Client: The target is an Rrf2 family transcriptional regulator, and the site spans several of its helices and neighboring loops.

Target: MQITARVDYAVRALAELASTDGRAASRAELAENQDIPAKFLETILADLKRAGVVRSQRGAHGGYTLAARPEDVSIADVIRAVEGPLTSVRGSAPEDMEYAGSAAQLRDVWVAVRAGIRQVLESTTLQHLIDGRLPDGVQRLLEDSEAWRRR

Starting minibinder: MTREKEIKAMLAVGQEDAAARKAFIKQIKETGKVDKEELEISLKRAGNILKALKELNAEELKEVEKEMAEIIKELEKYA

Co-folded model of the target and the binder:
Amino acid sequence: MQITARVDYAVRALAELASTDGRAASRAELAENQDIPAKFLETILADLKRAGVVRSQRGAHGGYTLAARPEDVSIADVIRAVEGPLTSVRGSAPEDMEYAGSAAQLRDVWVAVRAGIRQVLESTTLQHLIDGRLPDGVQRLLEDSEAWRRR
Amino acid sequence: MTREKEIKAMLAVGQEDAAARKAFIKQIKETGKVDKEELEISLKRAGNILKALKELNAEELKEVEKEMAEIIKELEKYA
């Protein structure tokens, strides 16, 4: 469940691209604006281009643009592009696990955890980020003061 | 970005990638199967990160550089 530096930087770079209204932005501009290590950003942009999330162009107007509208790119799409296919630590999807006795409900707990994560990541788009208006379900989670406590 | 800040960020990047490649190696050893596309992507990402770490030429990064080089060498056995 940990957000990696690769995912964090990827989303930040894409939010910058989403805010340019179709103007190409250079790697240097993206790195400077979001304080991203330039050589690492190069690897991230290569992954995003290969996955079809961005396009690149050469020349005096060179740089990167989004390949889709900001409202059509979710945080989950970005994670898939830069992390690749999700690999289960245990090799099984939660719905396929079987538990017995006093643990019989544990499968349902893991399914619900995954569903909650997917709901946040699939519902939140680059457009939400640049507008500063998150989906209602995500916003309600943030209104709970317990969301901000360290444990 | 200052040099000190960049070194700290790249240390975290290197440690995260090493953990991901170790997990992939563990999966290969446990299943006996190698996804060739995932292997190619893993080697390319790890190689690019190692190159970036070395180009900073910082003492703070030498341990993770060594770890990454060893991981890449082990992954290449499955190529």
């Amino acid at each position: 469940m940990q957000i990696t530096a690769r995912v964090d930087y990827a989303v930040r770079a894409l939010a910058e691209l989403a805010s340019t209204d179709g103007r190409a932005a250079s790697r240097a501009e993206l790195a400077e604006n979001q304080d991203i290590p330039a050589k690492f950003l190069e690897t991230i942009l290569a992954d995003l281009k290969r996955a079809g999330v961005v396009r690149s162009q050469r020349g005096a107007h060179g740089g990167y643009t989004l390949a889709a509208r900001p409202e059509d790119v979710s945080i989950a799409d970005v994670i898939r592009a830069v992390e690749g296919p999700l690999t289960s630590v245990r090799g099984s999807a939660p719905e396929d696990m079987e538990y017995a006795g006093s643990a019989a409900q544990l499968r349902d707990v893991w399914v619900a955890v995954r569903a909650g994560i997917r709901q946040v990541l699939e519902s939140t788009t680059l457009q939400h980020l640049i507008d500063g208006r998150l989906p209602d379900g995500v916003q309600r989670l943030l209104e709970d003061s317990e969301a901000w406590r360290r444990r | 970005m200052t040099r000190e800040k960049e070194i700290k960020a790249m240390l975290a990047v290197g440690q995260e990638d090493a953990a991901a490649r170790k997990a992939f190696i563990k999966q290969i050893k446990e299943t006996g199967k190698v996804d060739k596309e995932e292997l190619e992507i893993s080697l390319k990402r790890a190689g690019n990160i190692l190159k970036a770490l070395k180009e900073l030429n910082a003492e703070e990064l030498k341990e993770v550089e060594k770890e990454m080089a060893e991981i890449i060498k082990e992954l290449e056995k499955y190529a």

How does the binder fare with V to F at position 13?

Consultant: All structures and effects here are computer predictions, and none is confirmed by experiment. V13 sits in helix 1, with unknown contacts because the start has no reliable placement on the target. The variant scores below the start and is also unplaced, leaving the cause unclear.

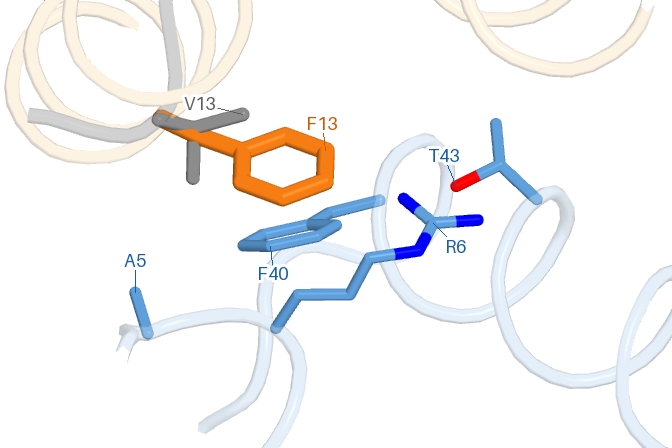
V to F at position 13 near target F40 and T43, with the old side chain gray, the new one orange and target residues blue. The close-ups each come from a single predicted structure, whose polar contacts are dashed; the text follows the consensus of the predictions, so the two can differ.

Client: What about A to I at position 20?

Consultant: A20 is also in helix 1, its contacts likewise unknown. Predicted affinity is higher, making this the best design so far. I20 only grazes target T4, which hardly explains the gain.

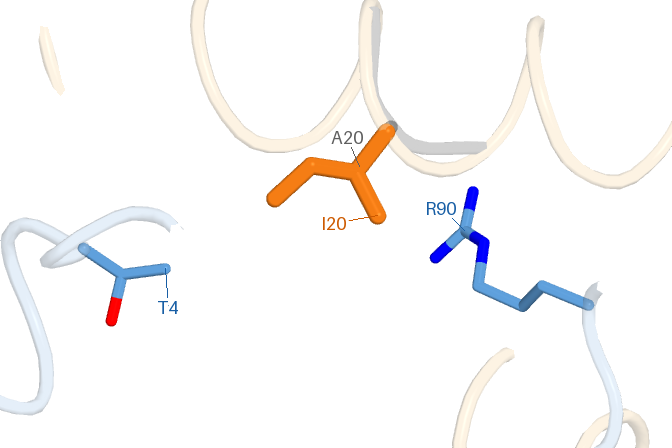
A to I at position 20 near target T4 and R90, with the old binder overlaid on the new pose.

Client: From there, I to F at position 20?

Consultant: Replacing the isoleucine that brushes target T4 gives a far poorer predicted binder, with no dependable pose. An aromatic ring may be too bulky here, and I20 stays.

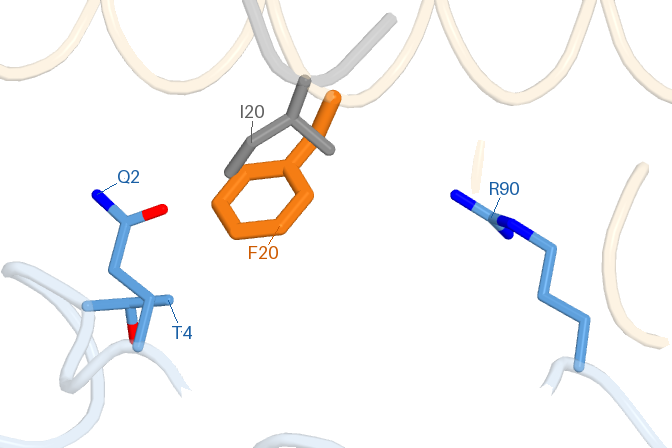
I to F at position 20 near target Q2, T4 and R90.

Client: And A to W at position 23?

Consultant: A23, in helix 1, has no lasting target contact. The predicted effect is negative. Placement becomes uncertain, and the contacts offer no reason.

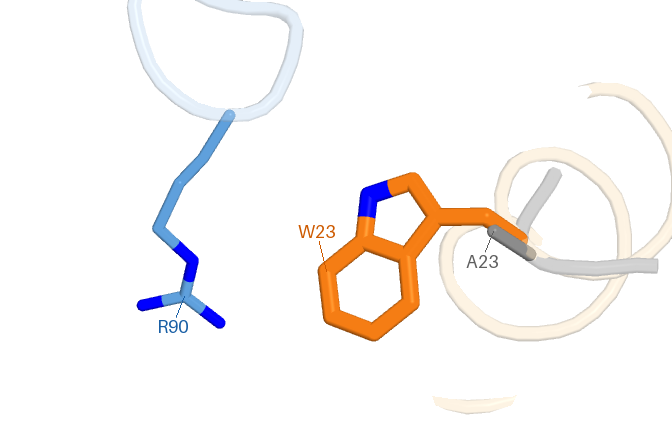
A to W at position 23 near target R90.

Client: What does D to Y at position 35 do?

Consultant: The binder's D35 lies in a loop without a consistent target partner. Predicted affinity is much lower, and the pose is unreliable. Perhaps aspartate helps shape that loop.

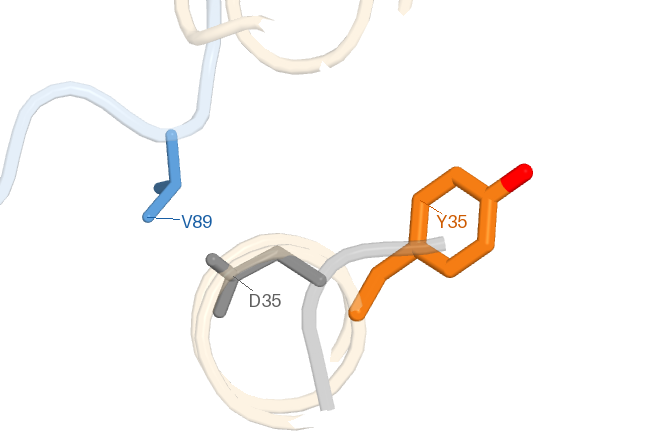
D to Y at position 35 near target V89, with the variant overlaid on the earlier pose.

Client: How about E to A at position 38?

Consultant: E38, in helix 2, makes no persistent target contact. Predicted affinity is essentially unchanged, and the edit is not kept. Alanine makes none either, suggesting that the glutamate contributes little.

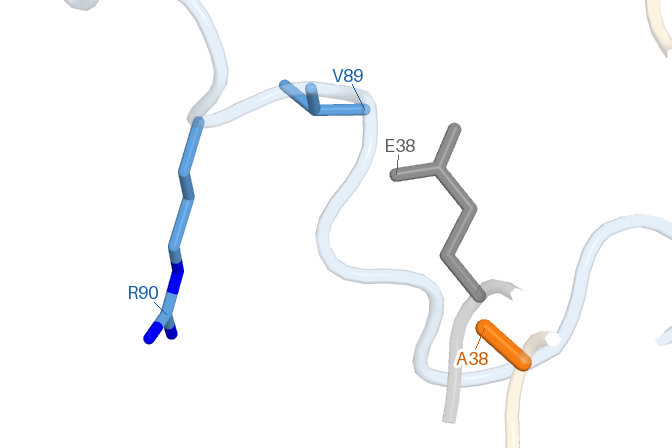
E to A at position 38 near target V89 and R90.

Client: Suppose V to F at position 13 comes with E to M at position 38?

Consultant: In the best design so far, V13 rests against target F40, while E38 has no regular partner. The pair scores far below that design and cannot be placed reliably. Crowding at position 13 is plausible, but this variant cannot separate the edits.

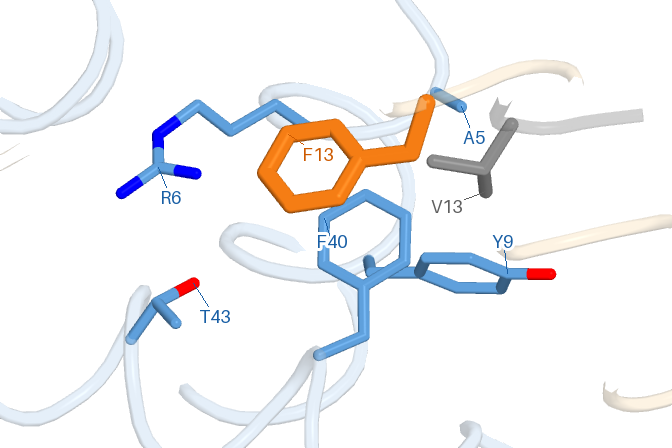
V to F at position 13 near target Y9, F40 and T43.

Client: What about R to F at position 21?

Consultant: R21, in helix 1, does not consistently touch the target. The edit is predicted to weaken binding. The pose is doubtful, and no contact accounts for the loss.

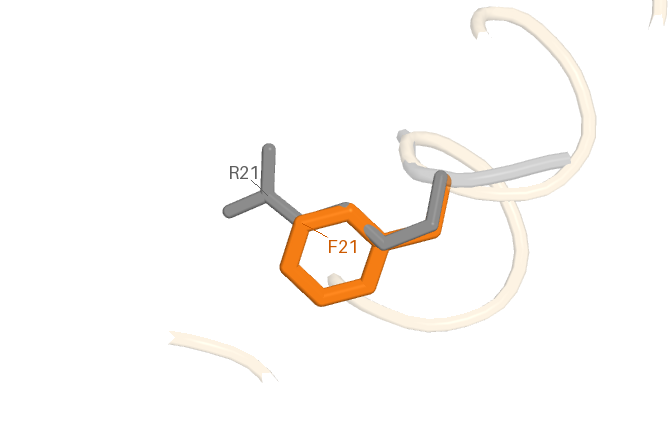
R to F at position 21, overlaid on the earlier pose, with no target residue near enough to draw.

Client: And E to L at position 38?

Consultant: E38 has no stable contact to lose. This is a poorer predicted binder, with uncertain placement. Since alanine is tolerated, the added hydrophobic bulk is a likelier cause than the missing charge.

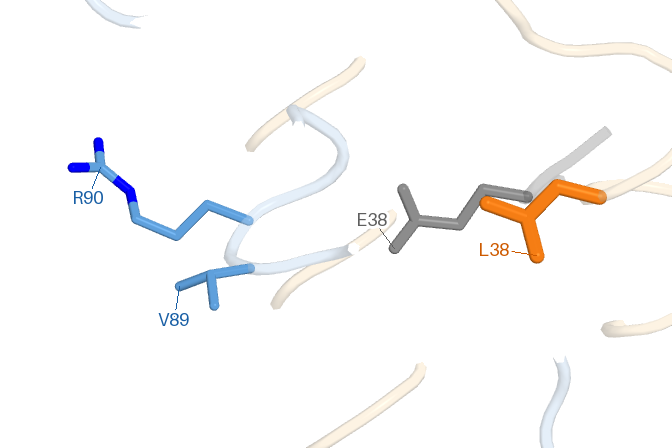
E to L at position 38 near target V89 and R90.

Client: How does V to L at position 13 compare?

Consultant: V13 leans on target F40, and the predicted effect is strongly negative. No trustworthy pose emerges. Leucine is hydrophobic too, so its greater length or different branching may be the problem.

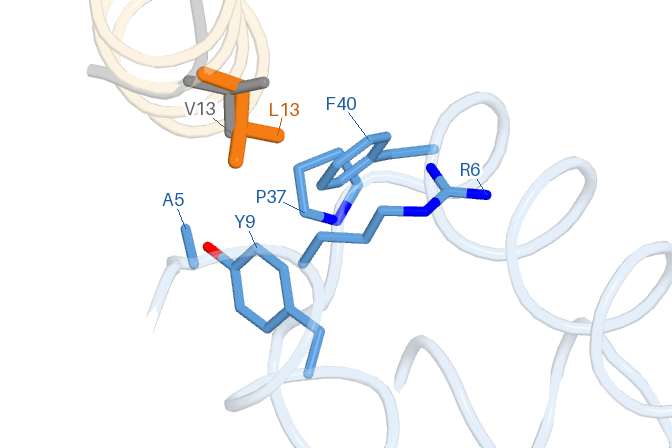
V to L at position 13 near target Y9, P37 and F40.

Client: What happens with E to Q at position 16?

Consultant: E16, in helix 1, lies against target T4 and hydrogen-bonds to the backbone of target A5. Predicted affinity is far lower, with the pose unresolved. Glutamine is similar in size but neutral, suggesting that this backbone prefers a charged carboxylate as its partner.

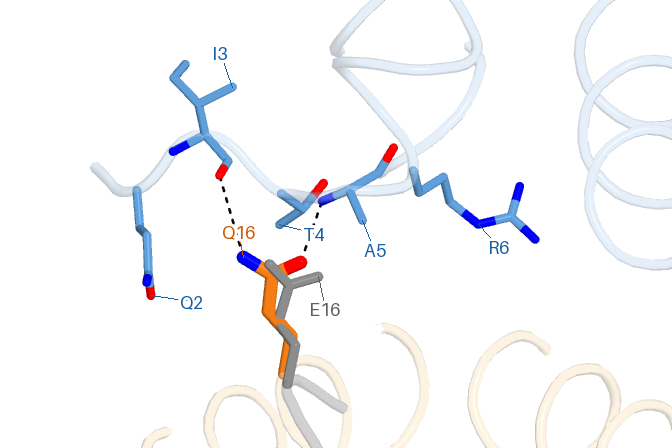
E to Q at position 16 near target T4, A5 and R6.

Client: And E to R at position 38 together with N to D at position 48?

Consultant: E38 lacks a steady partner, while N48, also in helix 2, touches target T43. This is a better predicted binder, so both edits join I20 in the best design so far. R38 hydrogen-bonds to the backbone of target G91, and D48 still meets T43. The new bond or the altered charges could help, but neither edit can be credited alone.

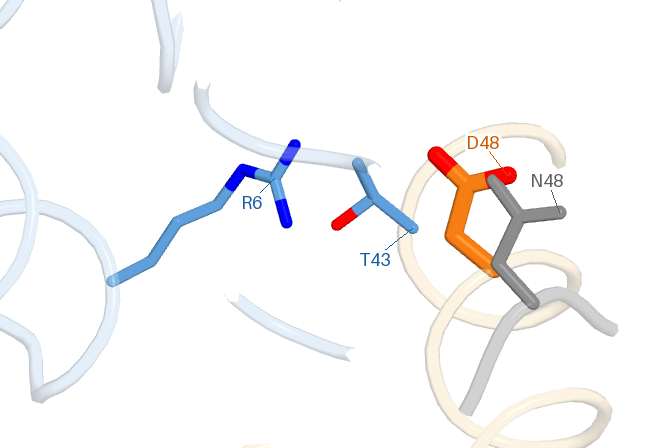
N to D at position 48 near target R6 and T43.

Client: On that design, E to P at position 16?

Consultant: E16 now touches target T4 and A5, keeping its bond to the A5 backbone. The edit is predicted to weaken binding greatly, and placement is unreliable. Like glutamine, proline removes the carboxylate, and it may also distort helix 1.

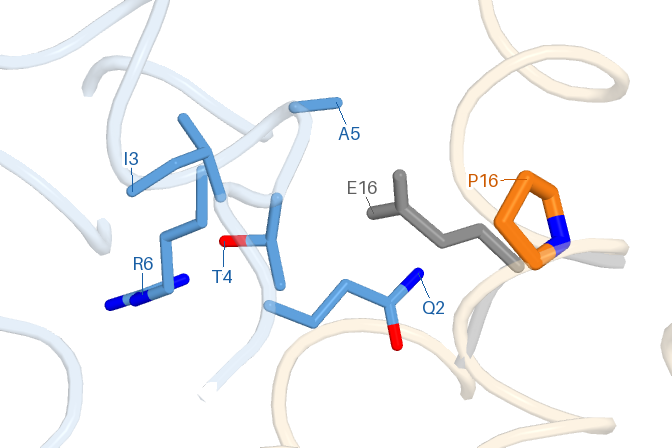
E to P at position 16 near target T4 and A5, with the variant overlaid on the earlier pose.

Client: What does V to F at position 13 do in this background?

Consultant: V13 still contacts target F40. The variant scores far below the best design so far and has no credible pose. The ring probably needs more room than the site offers.

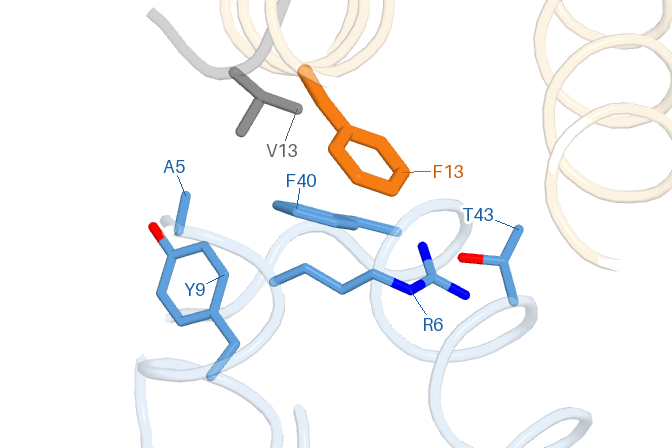
V to F at position 13 near target A5, Y9 and F40.

Client: And V to Y at position 13?

Consultant: This replaces the same valine beside target F40. Predicted affinity is much lower, again without a clear placement. Leucine, phenylalanine and tyrosine all exceed valine in size, which points to a tight space.

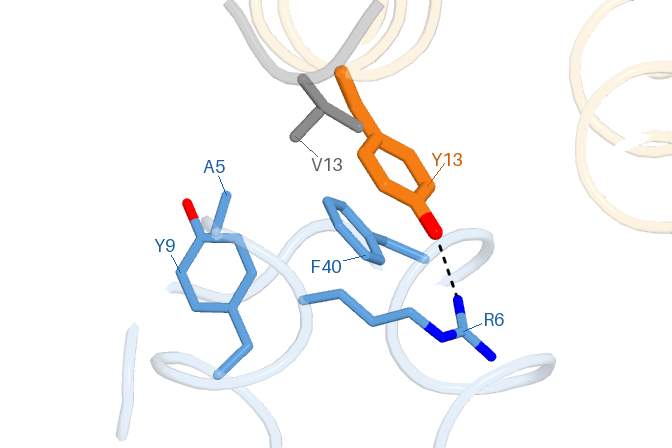
V to Y at position 13 near target R6, Y9 and F40.

Client: What about A to I at position 52?

Consultant: A52, in helix 2, sits against target K39. The predicted effect is strongly positive, and this becomes the best design so far. I52 reaches both K39 and F40 on the target. Binder E6 and E55 lose their contacts with target P37 and K39, respectively, and binder K44 loses its salt bridge to target D47. Fuller hydrophobic packing around F40 seems to outweigh those losses.

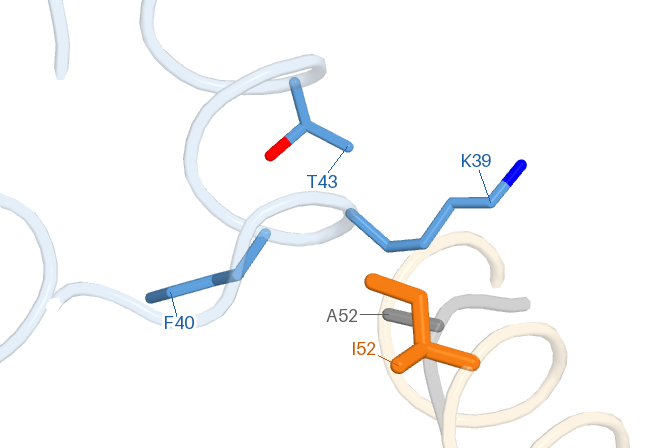
A to I at position 52 near target K39, F40 and T43.

Client: How does M to Y at position 10 fare?

Consultant: M10, in helix 1, nestles against target P37 and F40. Predicted affinity is lower, so methionine stays. Y10 keeps P37 but trades F40 for packing against target K39 and a hydrogen bond to its backbone. Binder K44 regains its salt bridge to target D47 and binder L56 meets K39, while binder M1 loses its backbone hydrogen bond to target E32. Giving up F40 and that bond may cost more than the additions supply.

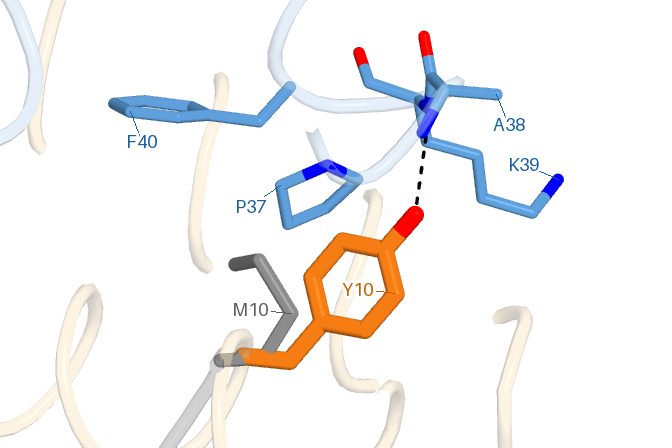
M to Y at position 10 near target P37, K39 and F40.

Client: Which design is best overall?

Consultant: The one carrying I20, R38, D48 and I52. It is a far better predicted binder than the start, with a confidently modelled interface.

Its sequence: MTREKEIKAMLAVGQEDAAIRKAFIKQIKETGKVDKERLEISLKRAGDILKILKELNAEELKEVEKEMAEIIKELEKYA

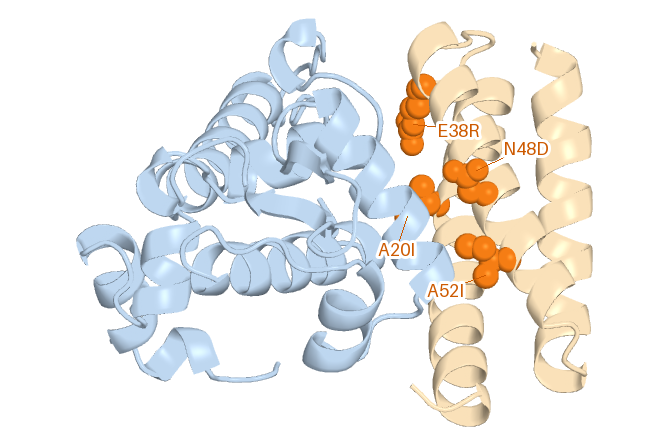
The whole final complex, with the target pale blue, the binder pale orange and side chains that differ from the start as orange spheres.

Client: So what does this target want from a binder?

Consultant: The predictions favor closely fitted, nonaromatic hydrophobic side chains around target F40, supplied by binder M10, V13, I49 and I52. Beside them, binder M1, A9 and M10 cover target P37.

Among polar contacts, they favor glutamate at binder position 16, facing the backbone of target A5. Binder K5 and R45 form salt bridges with target D35 and D47, respectively, though no edit tests them. In the binder, isoleucine is preferred at position 20, and R38 and D48 are supported only as a pair.

They argue against enlarging V13, replacing E16 with glutamine or proline, putting leucine at position 38, or using the aromatic replacements tried at binder positions 10, 20, 21, 23 and 35.